# A nanobody against a Rap1a immunity protein domain

The target is a Rap1a immunity protein domain-containing protein from Photobacterium.

Target sequence: MKNWILAIALFFTCHTHAQEVAWTGMKTDRLIVISEQGDKGFQFAMLYILGIADGLEGQRAISRVGPCRVEGTTTNHEIASKILNSVKALDKPKEPAGKVVINAYLSSYCPDSMTQ

Starting nanobody: QVQLVESGGGSVQAGGSLRLSCAASGSTSSIRAMGWFRQAPGKEREGVAALNVSFGFDYYADSVKGRFTVSLDNAKNTVYLQMNSLKPEDTALYYCAASTKFILKYLKEKAYDYWGQGTQVTVSA

Predicted starting complex, target first:
Amino acid sequence: MKNWILAIALFFTCHTHAQEVAWTGMKTDRLIVISEQGDKGFQFAMLYILGIADGLEGQRAISRVGPCRVEGTTTNHEIASKILNSVKALDKPKEPAGKVVINAYLSSYCPDSMTQ
Amino acid sequence: QVQLVESGGGSVQAGGSLRLSCAASGSTSSIRAMGWFRQAPGKEREGVAALNVSFGFDYYADSVKGRFTVSLDNAKNTVYLQMNSLKPEDTALYYCAASTKFILKYLKEKAYDYWGQGTQVTVSA
Repeated sequence: MKNWILAIALFFTCHTHAQEVAWTGMKTDRLIVISEQGDKGFQFAMLYILGIADGLEGQRAISRVGPCRVEGTTTNHEIASKILNSVKALDKPKEPAGKVVINAYLSSYCPDSMTQ
Repeated sequence: QVQLVESGGGSVQAGGSLRLSCAASGSTSSIRAMGWFRQAPGKEREGVAALNVSFGFDYYADSVKGRFTVSLDNAKNTVYLQMNSLKPEDTALYYCAASTKFILKYLKEKAYDYWGQGTQVTVSA
């Protein structure tokens, strides 16, 4: 019984980092290339990016942290374009696209959101 | 509400190595980026190396690529700068910096809100 409790405590302490994420999907350079292949390529990139953005906002709602972005006059195209520019600025072409898009969205819309 | 304390500076001959440490305390769970900056006499402070805390994205000034490595020990809230193949041009006061914001440009000092006092690195020819 005592050894179980210690093992559980040590296990939780040792494995709180996101280092063990099994990223899926494409690399960032491929997302950028796709986004530059006409209207259909951009629509694919936009859906990928906005799906991640919605997931992040959804997790914020679950955690009862206020949204980073509220409804307004900004179009999906404008949001995706801003995030794509941030993806390029992060300059991590060989990283999983989801990882870089997460940071790009947070940088673009949620600079101080964790202080809420 | 974040405090930063650098250590590990000193004097070394060209070709030598040093490892700088920066221990963070206070509201450390809010830190999103940590970086190293340096200021040589008569020059503006410049970004040297930095990293994104969440995913470990690292960034280096062109002048130090291949020689310097930034790393993070999350358990100790400590960022390190391993400096190898040191040159006299690396002589400077080295500062640790932290941001509690999600940033884009990791080597720009404007991105950082919290600063240490600096630690001197001197490289003899």

All structures and binding effects here are model predictions, and experiments might show something different.

## The binder's three loops

We begin with Phe57Asn and Thr100Arg, numbering sequentially along each chain, and this mutant is predicted to destabilize the complex greatly. In the starting nanobody, our template, Phe57 of CDR2 lies against target Lys92, Glu95, Lys99, Val100 and Asn103, while Thr100 of CDR3 only grazes target Pro111. The mutant cannot be placed reliably. Losing the ring's broad nonpolar face may be responsible, though arginine could contribute.

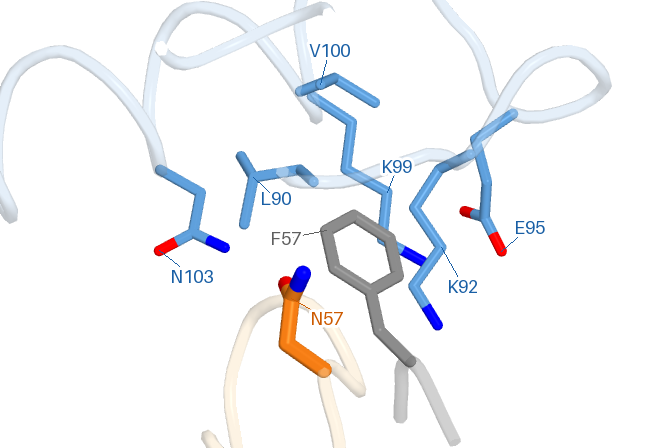
Phe57Asn, with the old side chain gray, the new one orange, and target residues including Lys92, Lys99 and Val100 blue. Only one of the repeated predictions is pictured each time, with dashes for its possible hydrogen bonds; the text follows the consensus of the predictions, so the two can differ.

Arg32Tyr with Ile103Val comes out far behind in the prediction. Arg32, in CDR1, rests on target Met114, and the backbone of Ile103, in CDR3, hydrogen-bonds to target Ser107. Valine could make the same backbone bond, and without a dependable pose the cause stays open.

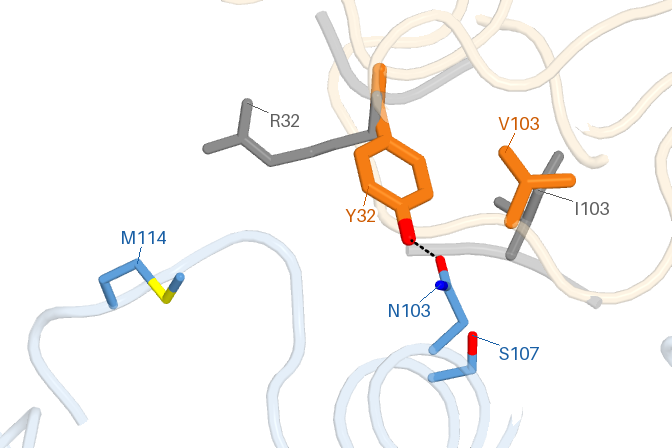
Arg32Tyr and Ile103Val with target Asn103, Ser107 and Met114.

Pair Ile103Val with Leu104Phe, and the modelled interaction gets much weaker. The template's Leu104, also in CDR3, nestles among target Ser86, Leu90 and Ser107. A rigid ring may be too bulky there, although the mutant's position is uncertain.

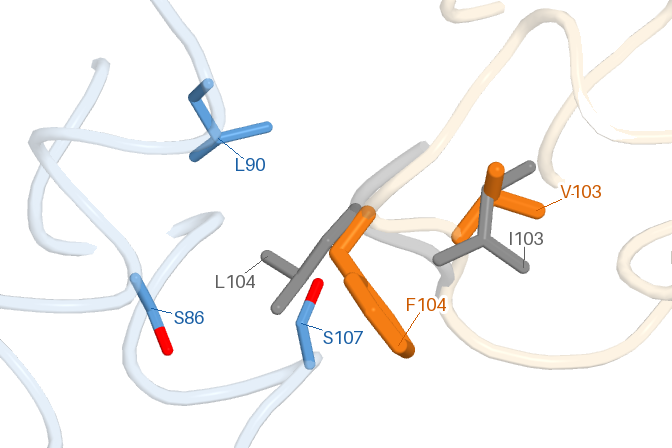
Ile103Val and Leu104Phe, laid onto the template's pose, with target Ser86, Leu90 and Ser107.

Now take Ser29Phe and Arg32Lys, both in CDR1: the predicted effect is positive. Neither serine nor phenylalanine at 29 touches the target consistently, and lysine keeps arginine's charge but gives up its contact with target Met114. The contacts don't explain the gain. This mutant becomes the template.

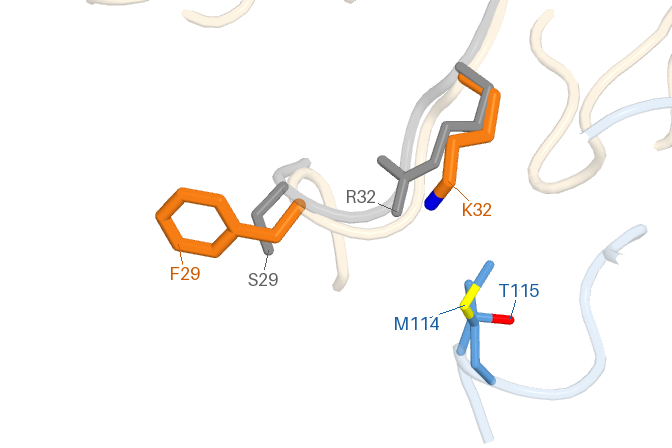
Ser29Phe and Arg32Lys with target Met114 and Thr115.

## The aromatic side chains of CDR2 and CDR3

Phe55Gln with Phe57Glu is far inferior by the score. In CDR2, Phe55 covers target Trp23, Lys99, Ile102 and Asn103, adjoining the patch under Phe57. With both rings replaced, no convincing pose emerges. You might expect glutamate to suit the target's lysines, but their long hydrocarbon stems may be better served by a ring.

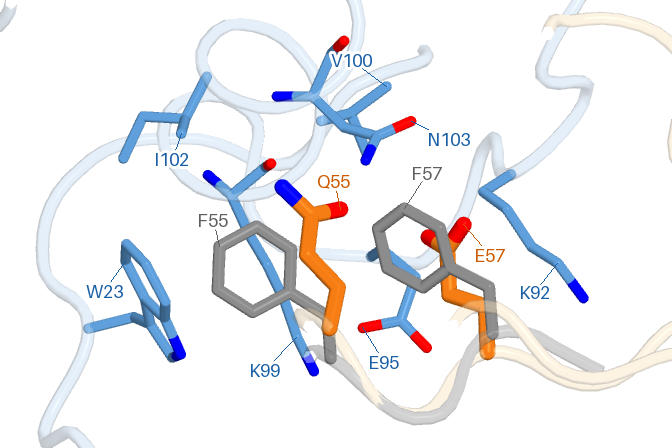
Phe55Gln and Phe57Glu, overlaid on the template's pose, with target Trp23, Lys92, Lys99 and Ile102.

In CDR3, Phe102Gln with Ile103Val makes the modelled interaction much weaker. Glutamine retains phenylalanine's contacts with target Leu106 and Ser107, reaches Ser113 and bonds backbone to backbone with Met114. Where Ile103 now only brushes target Leu90 and Ser107, valine's backbone bonds to Ser107. However, binder Lys101 shifts from target Pro111 to Met114, and binder Leu104 leaves target Ser107. The new hydrogen bonds apparently cannot make up for lost nonpolar packing.

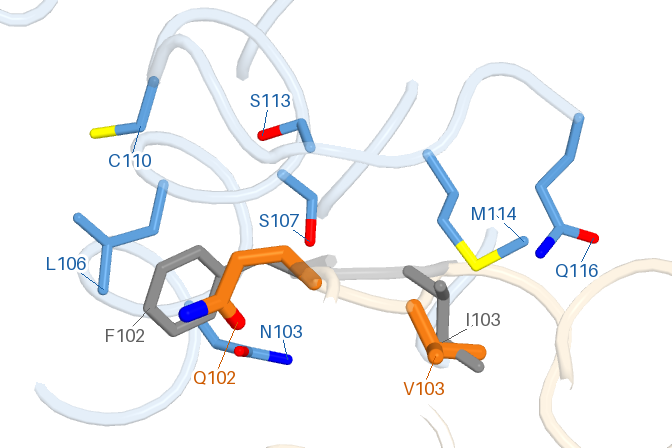
Phe102Gln and Ile103Val with target Leu106, Ser107, Ser113 and Met114.

For Phe57Tyr with Asp58Tyr, the predicted effect is strongly negative. The template's Asp58 holds target Lys92 through a salt bridge and a backbone hydrogen bond, while Phe57 leans on the same lysine. We have no trustworthy mutant pose, but neutral tyrosine cannot supply that charge pairing.

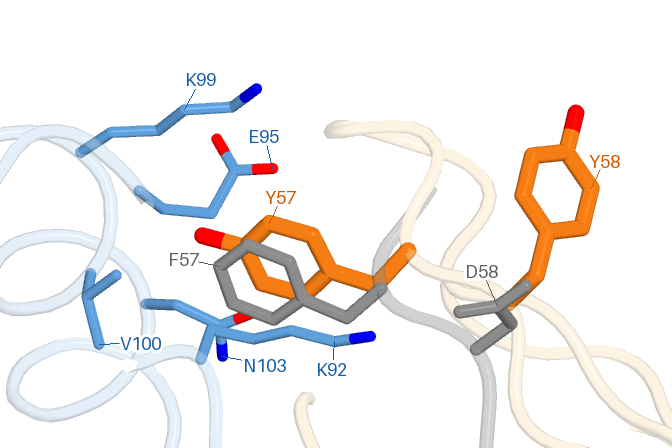
Phe57Tyr and Asp58Tyr with target Lys92, Glu95 and Val100.

Phe102Leu with Leu104Trp is predicted to destabilize the complex severely. One substitution shrinks the side chain on target Leu106 and Ser107; the other enlarges the one beside target Ser86, Ala89, Leu90 and Ser107. Either could spoil the fit, and the mutant finds no clear placement.

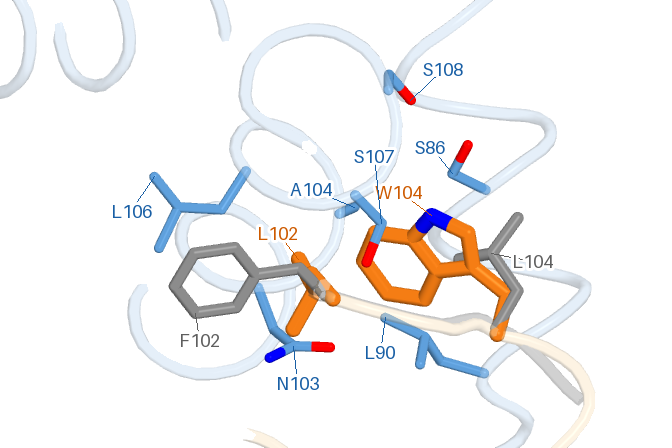
Phe102Leu and Leu104Trp, superimposed on the template's pose, with target Ser86, Leu90, Leu106 and Ser107.

Ser30Tyr with Phe57Thr lands far behind in the prediction. Ser30, in CDR1, has no lasting target contact, so suspicion falls on threonine, probably too small to cover the surface around target Lys99 and Val100. With the pose unresolved, we cannot rule out the tyrosine.

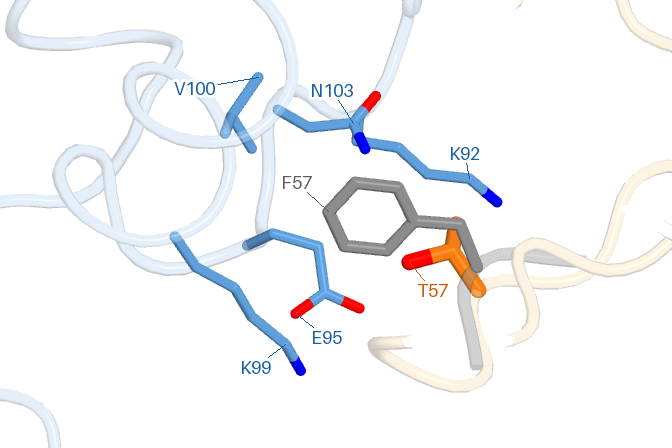
Phe57Thr, laid onto the template's pose, with target Lys92, Lys99 and Val100.

## Around target Leu90, Lys92 and Lys99

With Asp58Asn and Leu104Glu, the modelled interaction gets weaker. Asn58 keeps the backbone bond to target Lys92 but loses the salt bridge. Glu104 still meets target Ser86, Ala89 and Leu90, and hydrogen-bonds to Ser86, but leaves Ser107. Elsewhere, binder Lys101 gains a salt bridge to target Asp112, and binder Phe102 a backbone bond to target Pro111. The lost charge pair, or a carboxylate beside nonpolar residues, may outweigh these additions.

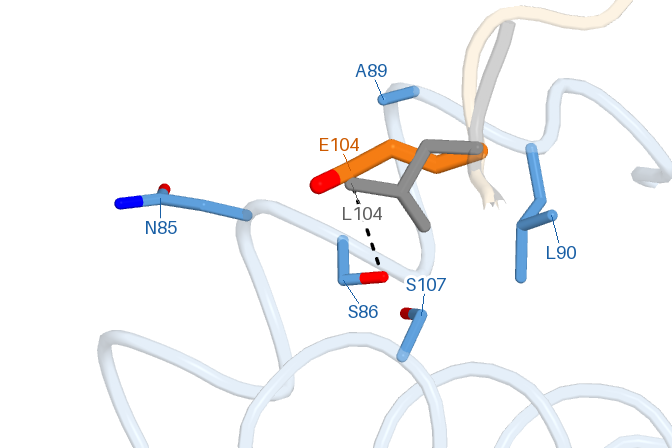
Leu104Glu with target Ser86, Ala89, Leu90 and Ser107.

Phe57Tyr with Tyr59Glu is greatly inferior by the score. Tyr59, in CDR2, hydrogen-bonds to the backbone of target Leu90 and lies against Leu90 and Lys92. Glutamate offers neither ring nor hydroxyl, but the mutant's pose is unreliable, and the added hydroxyl at 57 may also matter.

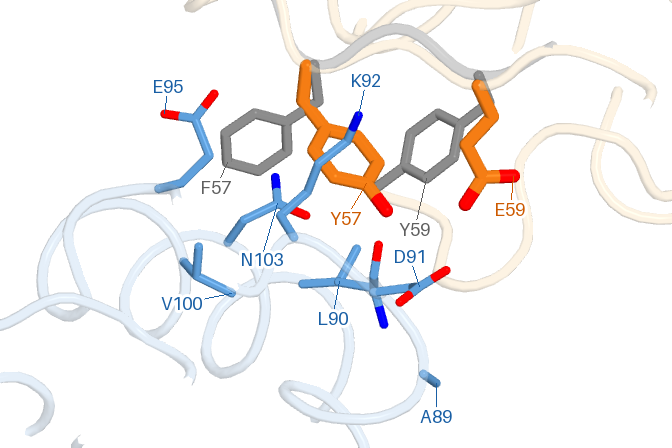
Phe57Tyr and Tyr59Glu, overlaid on the template's pose, with target Leu90, Lys92 and Val100.

The predicted effect of Phe55Val with Tyr59Leu is sharply negative. Smaller aliphatic groups replace the rings facing target Trp23 and Leu90, respectively, and no well-defined pose results. Both replacements are hydrophobic, which suggests that shape and reach matter in at least one of these places.

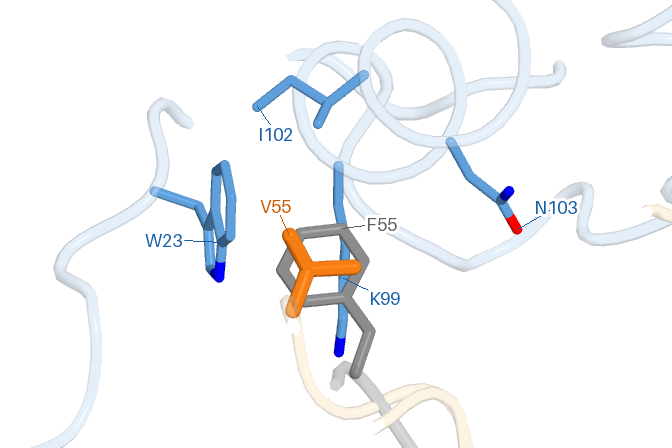
Phe55Val with target Trp23, Lys99, Ile102 and Asn103.

Phe55Tyr with Lys101Tyr comes out far behind in the prediction. Tyr55 stays on target Lys99, Ile102 and Asn103 but loses Trp23. In CDR3, Tyr101 keeps lysine's contact with target Pro111 and adds Asp112. Perhaps the hydroxyl at 55 fits poorly near the tryptophan, though removing a positive charge near the aspartate could also cost something.

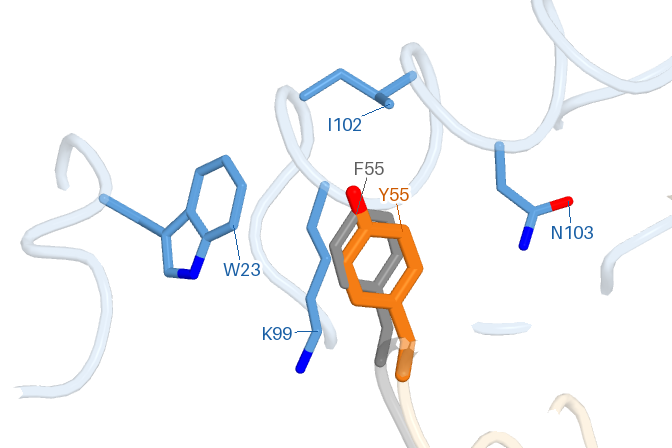
Phe55Tyr with target Trp23, Lys99, Ile102 and Asn103.

## The target helices bearing Ser86 and Asn103

Ser54Val with Leu104Ile is predicted to stabilize the complex. Position 54, in CDR2, makes no persistent target contact before or after. Isoleucine touches target Ser86, Ala89, Leu90 and Ser107, just as leucine does, so look at its neighbours. Binder Phe102 gains packing against target Asn103 and a backbone hydrogen bond to Ser107, while binder Ile103 gains a backbone bond to target Asn103. Isoleucine's branching may seat the loop better, but we cannot separate it from the valine. Both substitutions join the template.

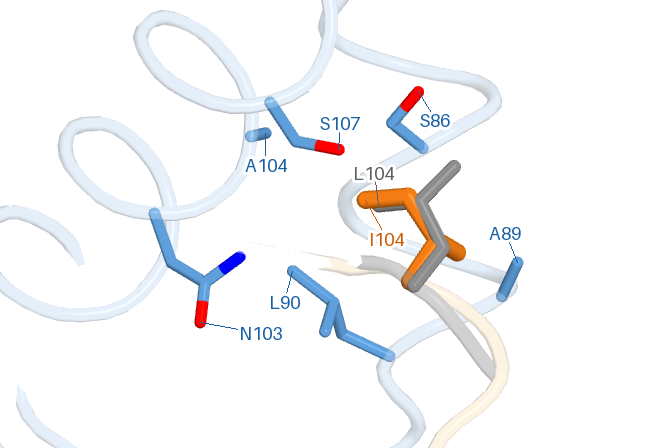
Leu104Ile with target Ser86, Ala89, Leu90 and Ser107.

Introduce Tyr59Ser and Ile104Val, and the modelled interaction gets far weaker. Serine loses the bond to target Leu90 and scarcely reaches Lys92. Valine retains target Ala89 and Leu90 but neither Ser86 nor Ser107. The binder's Asp58 salt bridge also disappears, along with Phe102's newly gained contacts. Shortening these side chains seems to loosen both loops.

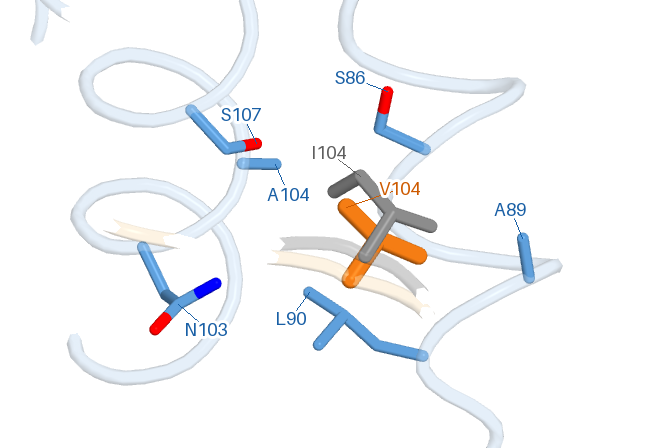
Ile104Val with target Ser86, Ala89, Leu90 and Ser107.

Ser30Asn with Ile104Asn comes out about level in the prediction, so the template stays. Asn30 settles against target Met114, which serine only skims. Asn104 trades contact with target Ala89 and Leu90 for hydrogen bonds to Ser86 and Ser107, while binder Phe102 loses its bond to Ser107. A neutral amide may suit this partly polar site, or Asn30 may be compensating.

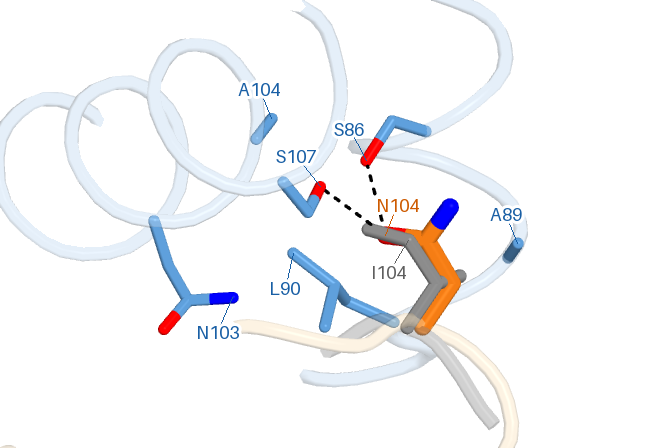
Ile104Asn with target Ser86, Ala89, Leu90 and Ser107.

Phe57Tyr with Ile103Ala is far inferior by the score. Tyrosine keeps the ring's other contacts but loses target Val100, and alanine preserves the backbone bond to target Asn103. All the mutants containing Phe57Tyr fare badly, which hints that the hydroxyl is unwelcome, although it never appears alone.

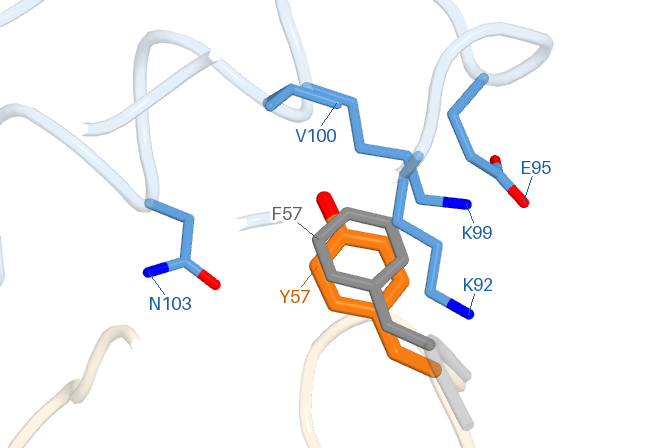
Phe57Tyr with target Lys92, Glu95, Lys99, Val100 and Asn103.

## The whole interface

The best design carries Ser29Phe, Arg32Lys, Ser54Val and Leu104Ile, and comes out far ahead of the start in the prediction. Its interface is modelled with moderate confidence, and here binder Phe29 and Lys32 both touch target Met114.

Final nanobody: QVQLVESGGGSVQAGGSLRLSCAASGSTFSIKAMGWFRQAPGKEREGVAALNVVFGFDYYADSVKGRFTVSLDNAKNTVYLQMNSLKPEDTALYYCAASTKFIIKYLKEKAYDYWGQGTQVTVSA

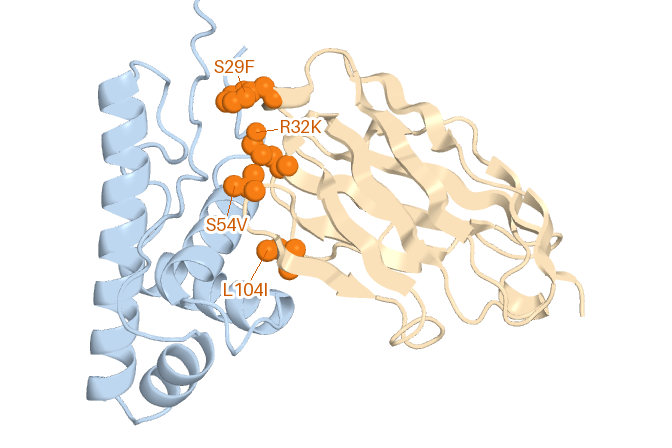
The final complex, target pale blue and binder pale orange, with side chains that differ from the start as orange spheres.

So what does this target want? Every substitution comes with a partner, so the lessons for single positions are inferences. In CDR2, the predictions favor phenylalanine at 55, against target Trp23 and Ile102, and at 57, across target Val100 and the nearby lysines. They favor aspartate at 58 to pair with target Lys92, and tyrosine at 59 to reach the backbone of target Leu90.

In CDR3, they favor phenylalanine at 102 and isoleucine at 103, with backbones bonded to target Ser107 and Asn103. Position 104 suits a medium-sized, uncharged side chain: isoleucine, or possibly asparagine. By these predictions, avoid replacing the interface rings with smaller or polar groups, adding hydroxyls at 55 or 57, trimming Ile103, removing the charge at 58, or putting a large aromatic or an acid at 104.